# A minibinder for an Acidobacteriota glutathione S-transferase N-terminal domain-containing protein

Target sequence: MPDLELYGTASCPYTREMREWLEWTGREFVEYDVEADAGARNRLRAFGDGQRTVPVLVEAGEVVQIGWQGRGCIVSVEPAE

Starting binder, 85 residues: MSRKESRERNRKAYEANPKEAMALYMKAMNEAKAVVRAEGLKAAKMSKKERREAAEALAKRIKKKFPNLSVEDITDIVMVAIGQQ

In silico complex, binder last:
Amino acid sequence: MPDLELYGTASCPYTREMREWLEWTGREFVEYDVEADAGARNRLRAFGDGQRTVPVLVEAGEVVQIGWQGRGCIVSVEPAE
Amino acid sequence: MSRKESRERNRKAYEANPKEAMALYMKAMNEAKAVVRAEGLKAAKMSKKERREAAEALAKRIKKKFPNLSVEDITDIVMVAIGQQ
């Protein structure tokens, strides 16, 4: 199992650019679409106590990078109540 | 060169100096985007074979600017740039 996790969305160009960079380096990773995967969305929020910006790169359970070159996409979430 | 061998070389470069590896990648990607825009290439109007052939030609043109990248590395970067247009 790869220790590197990329949290992002399908529509986010910065998530795409980070994915392309990771693929360039040959590093193995798993990618989660936080709009399609509620579990991943919950994990994303837990990493930053409400983290809503993607991409987020997590290595061995620790956030190591938020955004790509200082840019990112805000994930829309509905408050529970 | 196989895709696996290229990825291993790039991974080793990243591990040796992450900031330098990122800087070189970004410089090559920015140049690739510039030449793709100047040529008016659009991924939606091109087959994968056409994109690869165009990318190889562009990579050979800009190779001198990137002595530390192979033509294959630059071709892969140009392929990504074409896909972003």

Every structure here is modelled, and every gain, loss or lack of effect is a computational estimate, not a measurement.

## Helices 1 and 4

The first variant, R11E, scores below the starting binder. Position 11 lies in helix 1, and both arginine and glutamate make a main-chain hydrogen bond to the backbone of target T25. Binder L69 also comes to rest against target W24. The contacts do not explain the decline, though reversing the charge may matter. The starting binder remains the parent sequence.

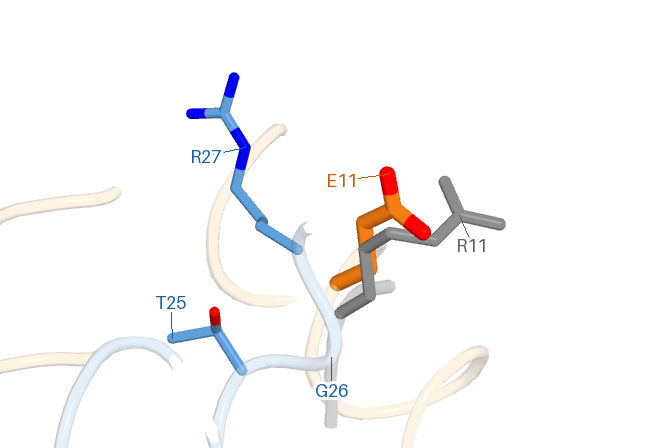
R11E beside target T25, G26 and R27, with the old side chain in gray, the new one in orange and target residues in blue. Each close-up shows one of several predicted models, with close polar atoms joined by dashes; the text counts only contacts that most of the models share.

With I77V, in helix 4, the modelled interface is essentially unchanged. Valine is one carbon smaller than isoleucine but still lies against target W24, which binder L69 again reaches. The extra carbon seems dispensable, and the parent sequence keeps I77.

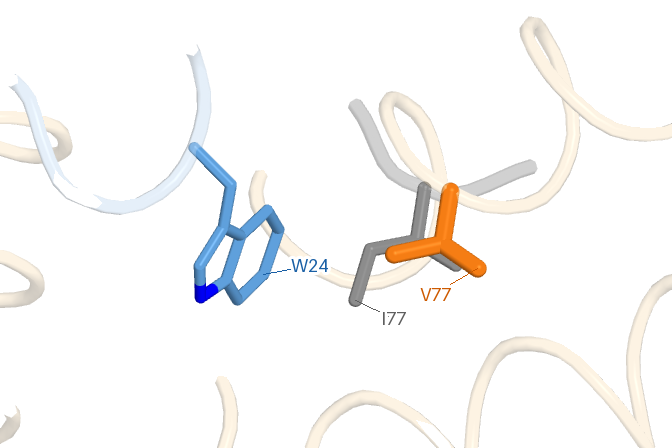
I77V next to target W24.

I77M is predicted to bind worse. Methionine keeps the contact with target W24, but binder N10 and R11 lose their hydrogen bonds to the backbone of target W24 and T25. A long, flexible side chain may seat the binder differently from compact, β-branched isoleucine or valine. The mutation is dropped.

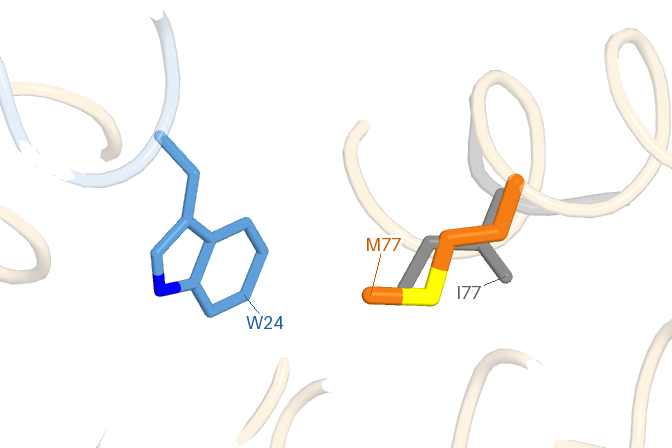
I77M and target W24, with the old binder superimposed on the new pose.

## Helix 2

Y25F improves the modelled interface. In helix 2, tyrosine contacts target W21 and W24; phenylalanine keeps both and adds target E20 and W68. Removing the hydroxyl probably lets the ring settle among the tryptophans without burying a polar group.

Elsewhere, binder M29 meets target E17, L69 meets target W24, and R11 rests on target T25. The hydrogen bonds from binder N10, R11 and Y14 are lost, so closer nonpolar packing appears to outweigh them. Y25F becomes the parent sequence.

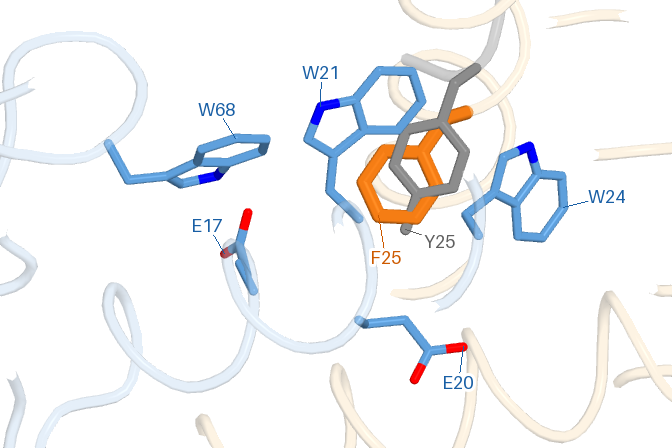
Y25F among target E17, E20, W21, W24 and W68.

F25L scores far below this new parent, and no reliable binding arrangement emerges. Leucine is hydrophobic, but it lacks the broad, flat face that phenylalanine offers target W21, W24 and W68. The site probably needs an aromatic ring, and F25 stays.

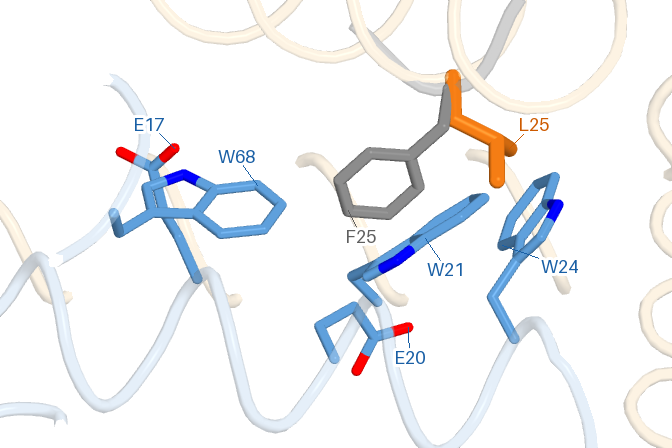
F25L overlaid on the earlier design's pose, with target E17, E20, W21, W24 and W68.

The modelled interface deteriorates sharply with P18V, leaving the binder's placement uncertain. P18, at the start of helix 2, only grazes target W21, so lost contact is an unlikely explanation. Proline restricts the backbone and often suits the first turn of a helix, and it may hold helix 2 in position. It is retained.

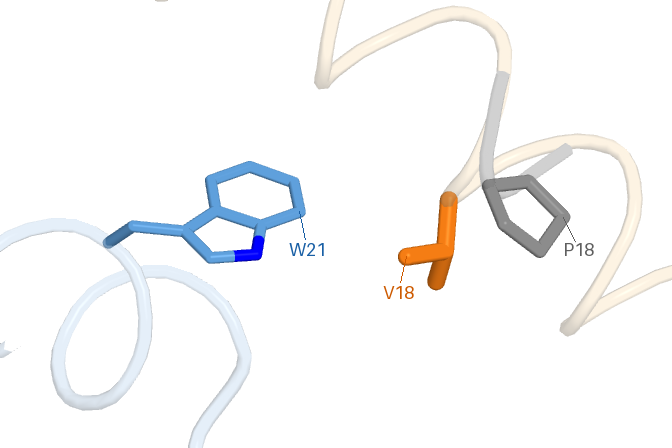
P18V overlaid on the earlier design's pose, near target W21.

## Along helix 4 and across helices 1 and 2

D76Y is predicted to bind worse than the parent sequence. The aspartate in helix 4 sits near the like-charged target E20. Tyrosine hydrogen-bonds to that glutamate and contacts target W24, while binder Q84 loses touch with target E17. The local exchange looks attractive, but the bulky ring may disturb how the helix lies. D76 stays.

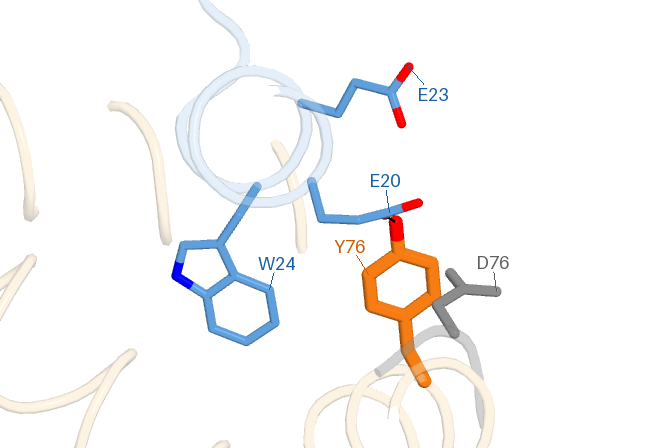
D76Y with target E20, E23 and W24.

V80R scores far below the parent. Valine, further along helix 4, lies against target E17 and E20; arginine keeps the E20 contact and forms a salt bridge with target E23. Binder G83 and Q84 gain contacts with target R16, Y14 regains its hydrogen bond to target R27, and D76 moves away from target E20.

However, binder F25 loses target W68, and M29 loses target E17. Accommodating the long arginine seems to shift the binder, and the new polar contacts apparently cannot make up for the disturbed packing of helix 2. Valine is kept.

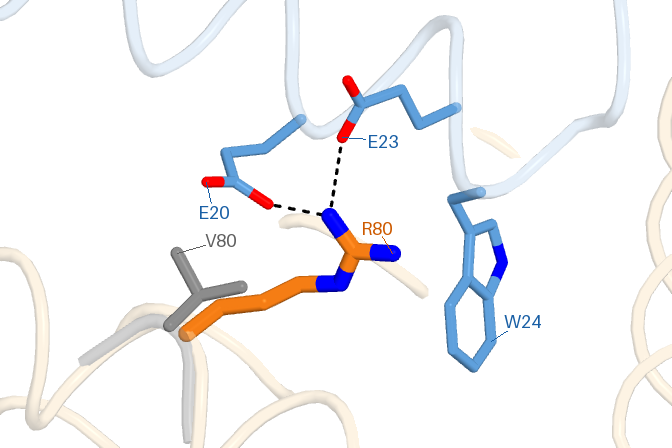
V80R with target E20, E23 and W24, the old binder superimposed on the new pose.

P18R also causes the modelled interface to deteriorate greatly, and the binder cannot be placed with confidence. Side chains as different as valine and arginine give the same result, which suggests that proline's backbone geometry matters more than its light touch on target W21. P18 remains.

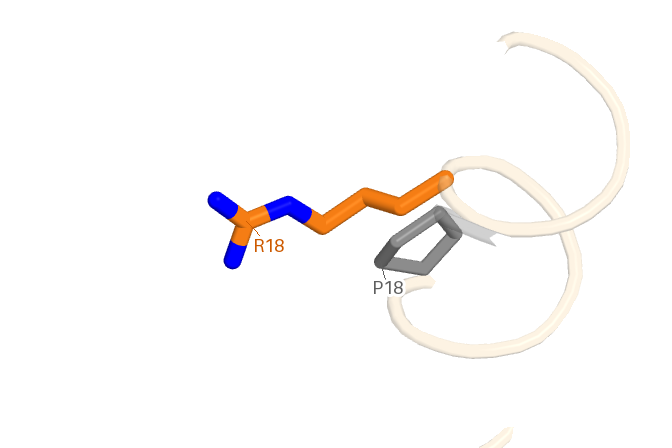
P18R overlaid on the earlier design's pose, with no target residue near enough to show.

N10A, in helix 1, scores below the parent and is set aside. Both asparagine and alanine contact target W24, and this parent has no hydrogen bond from N10 to lose. The contacts leave the result unexplained, although alanine offers less surface and no polar group.

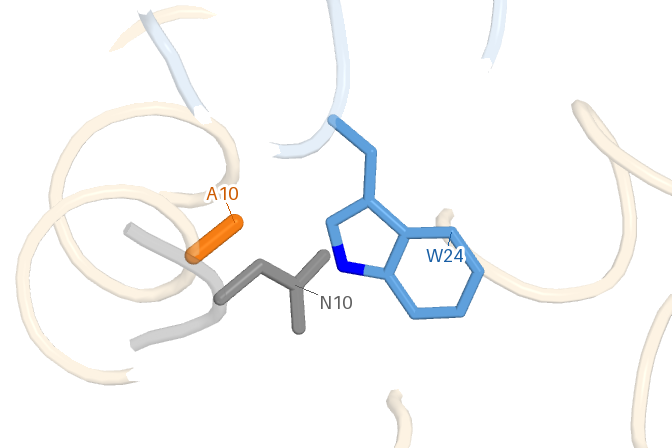
N10A beside target W24.

Tried in the Y25F background, I77V is again neutral. Valine preserves the contact with target W24. Binder R7 gains that tryptophan and Y14 hydrogen-bonds to target R27, while V80 loses target E17. Either β-branched residue appears to serve, and the parent sequence is unchanged.

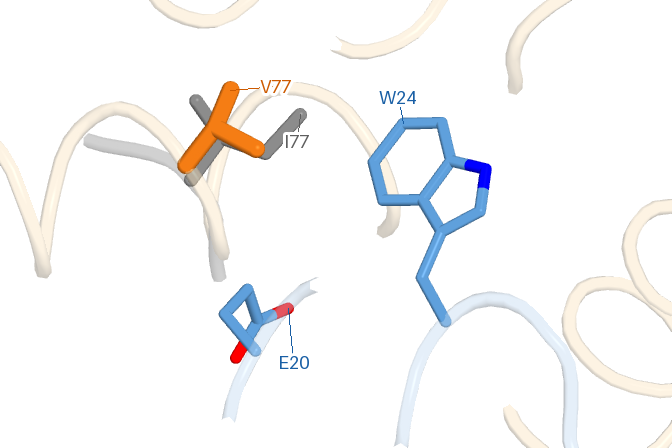
I77V with target E20 and W24.

D76K scores about level with the parent. Lysine removes the like-charge pairing with target E20 and lies against that residue, but forms no salt bridge. Together with D76Y, this suggests that the apparent repulsion costs little, perhaps because water screens it. The mutation is not carried forward.

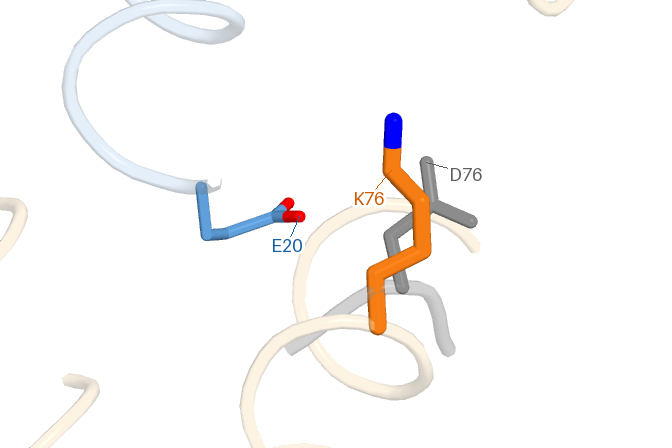
D76K next to target E20.

R11F is predicted to bind worse. Arginine rests against target T25, whereas phenylalanine only brushes it. This polar helix end seems to offer a rigid ring little to lie against, so R11 stays.

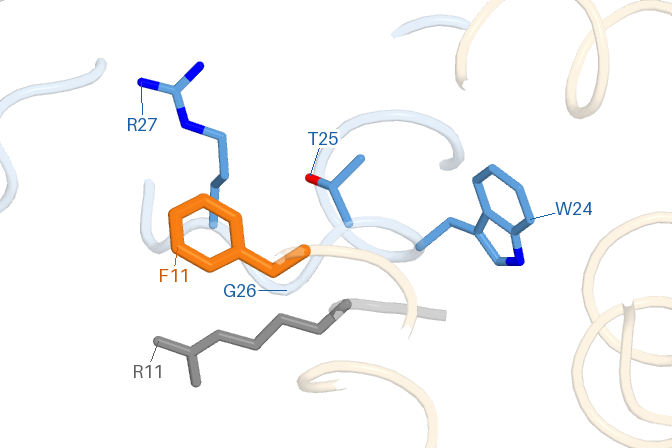
R11F near target W24, T25, G26 and R27.

## The loop before helix 4 and the surrounding helices

With L69E, the modelled interface improves. Leucine in this binder loop contacts target W24, while glutamate makes only glancing contact. In helix 1, binder R7 now reaches W24 and N10 recovers its hydrogen bond to the W24 backbone, although binder Q84 loses target E17.

The benefit may be indirect: a residue comfortable in water could leave helix 1 freer to close around the tryptophan. Y25F/L69E becomes the parent sequence.

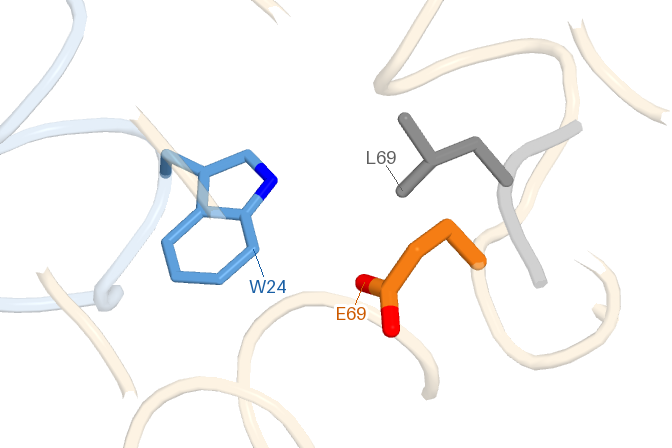
L69E beside target W24.

K65E makes no appreciable difference to predicted binding. Neither lysine nor glutamate at this helix 3 position makes a lasting contact with the target, which probably explains why a charge reversal is tolerated. The parent keeps K65.

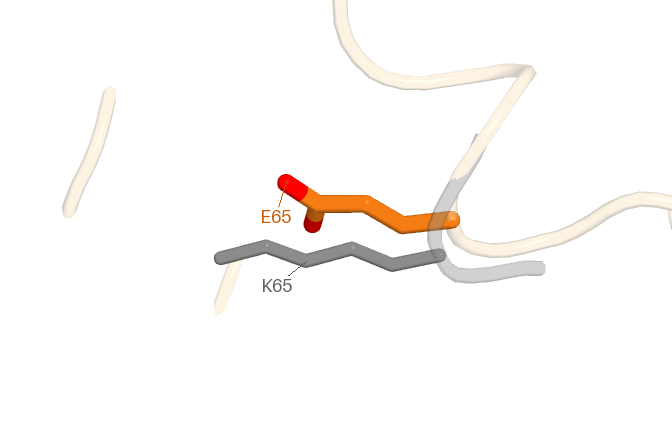
K65E, with no target residue near enough to show.

R11I scores far below the parent sequence. Isoleucine contacts target G26 in place of T25. Binder R7 loses target E23 and W24, and N10 loses its hydrogen bond to the W24 backbone, suggesting that helix 1 is displaced. Glutamate, phenylalanine and isoleucine all lack arginine's combination of length and positive charge, either of which could matter. R11 is retained.

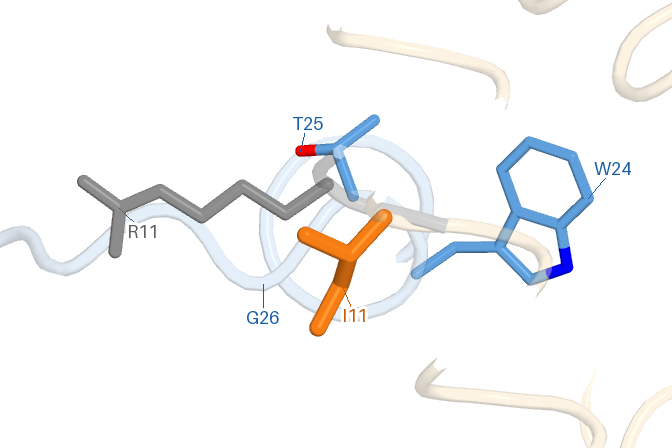
R11I with target W24, T25 and G26.

Repeated in the Y25F/L69E background, F25L is again predicted to bind far worse, with no dependable model of the complex. The loop mutation evidently cannot compensate for removing the ring that spans target E20, W21, W24 and W68. Phenylalanine stays.

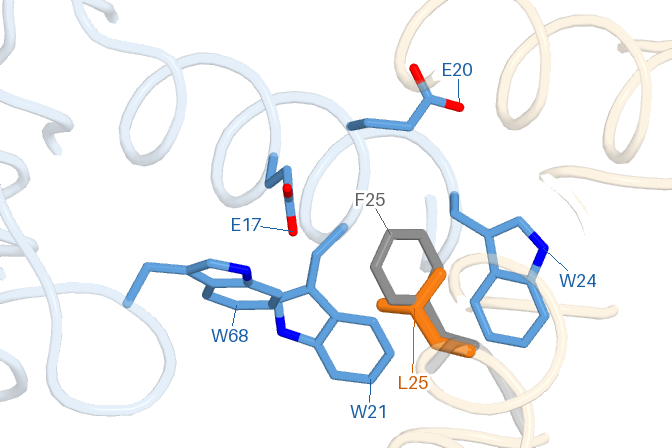
F25L overlaid on the earlier design's pose, among target E17, E20, W21, W24 and W68.

E69D leaves predicted binding much as it was. The shorter aspartate hydrogen-bonds to target W24, which glutamate only skims, and binder I77 gains target E20. In exchange, binder R7 and D73 lose their contacts with W24. These changes may cancel, and either acidic residue appears to suit the loop. E69 is kept.

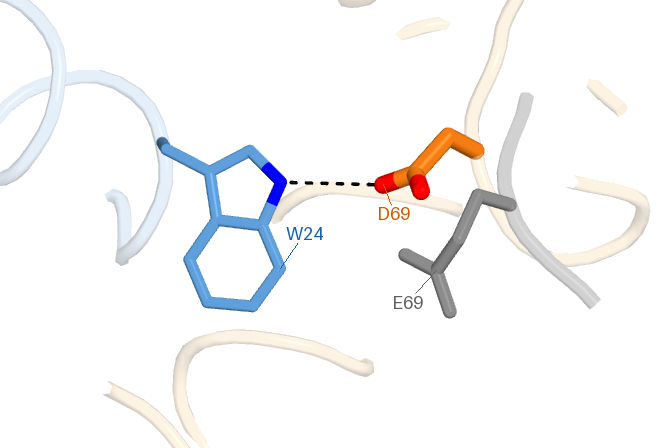
E69D next to target W24.

N10M scores below the parent and is not adopted. Methionine still lies against target W24 but cannot reproduce asparagine's side-chain hydrogen bond to its backbone. Binder R7 also loses W24, while R11 gains target G26 and I77 gains target E20. Since both a smaller and a longer nonpolar residue fare worse, asparagine's size and polarity probably both suit this site.

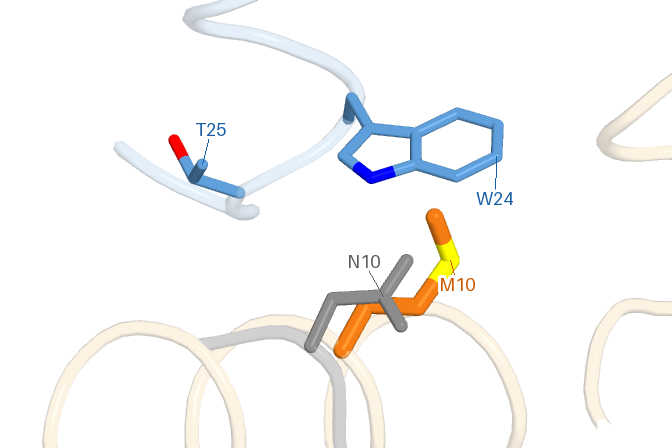
N10M with target W24 and T25.

## The resulting complex

The best design is Y25F/L69E. It is predicted to bind far better than the starting binder, and its interface is modelled with confidence.

Final sequence: MSRKESRERNRKAYEANPKEAMALFMKAMNEAKAVVRAEGLKAAKMSKKERREAAEALAKRIKKKFPNESVEDITDIVMVAIGQQ

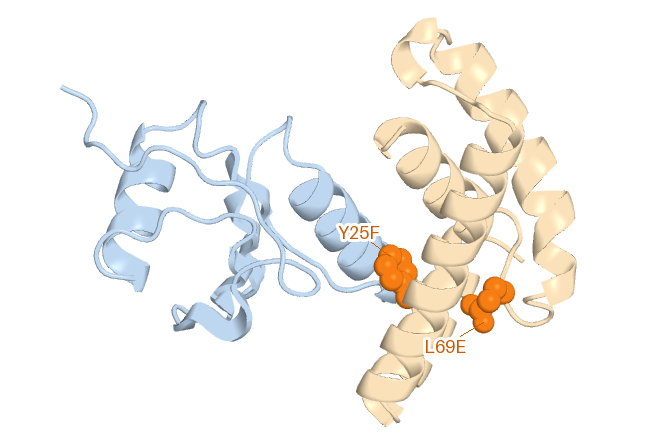
The whole final complex, with the target in pale blue, the binder in pale orange and the side chains that differ from the start as orange spheres.

## What the target asks of a binder

The predictions favor a nonpolar surface fitted to target W21, W24 and W68. At its center, binder position 25 does best with phenylalanine, ahead of tyrosine and far ahead of leucine. Binder M22, L24 and M26 extend this surface in the final model, though they were not varied. Proline is strongly favored at position 18, probably to position the helix that carries them.

In helix 1, the predictions favor N10, which hydrogen-bonds to the backbone of target W24, and R11 against target T25. Nonpolar replacements at either position are disfavored, as is glutamate at 11. Binder R7 contacts target E23 and W24, and Y14 contacts target W21, T25 and R27. At the polar edge, binder K33 forms a salt bridge with target E17 and Q84 hydrogen-bonds to target P13, R16 and E17. The individual contributions of R7, Y14, K33 and Q84 are untested.

Helix 4 is predicted to do best with compact residues: isoleucine or valine at 77, and valine at 80. Loop position 69 favors an acidic side chain, while positions 65 and 76 tolerate charge reversal. The substitutions to avoid in helix 4 are methionine at 77, tyrosine at 76 and especially arginine at 80. The last two show that a new hydrogen bond or salt bridge can come with a poorer predicted interface when the packing elsewhere shifts.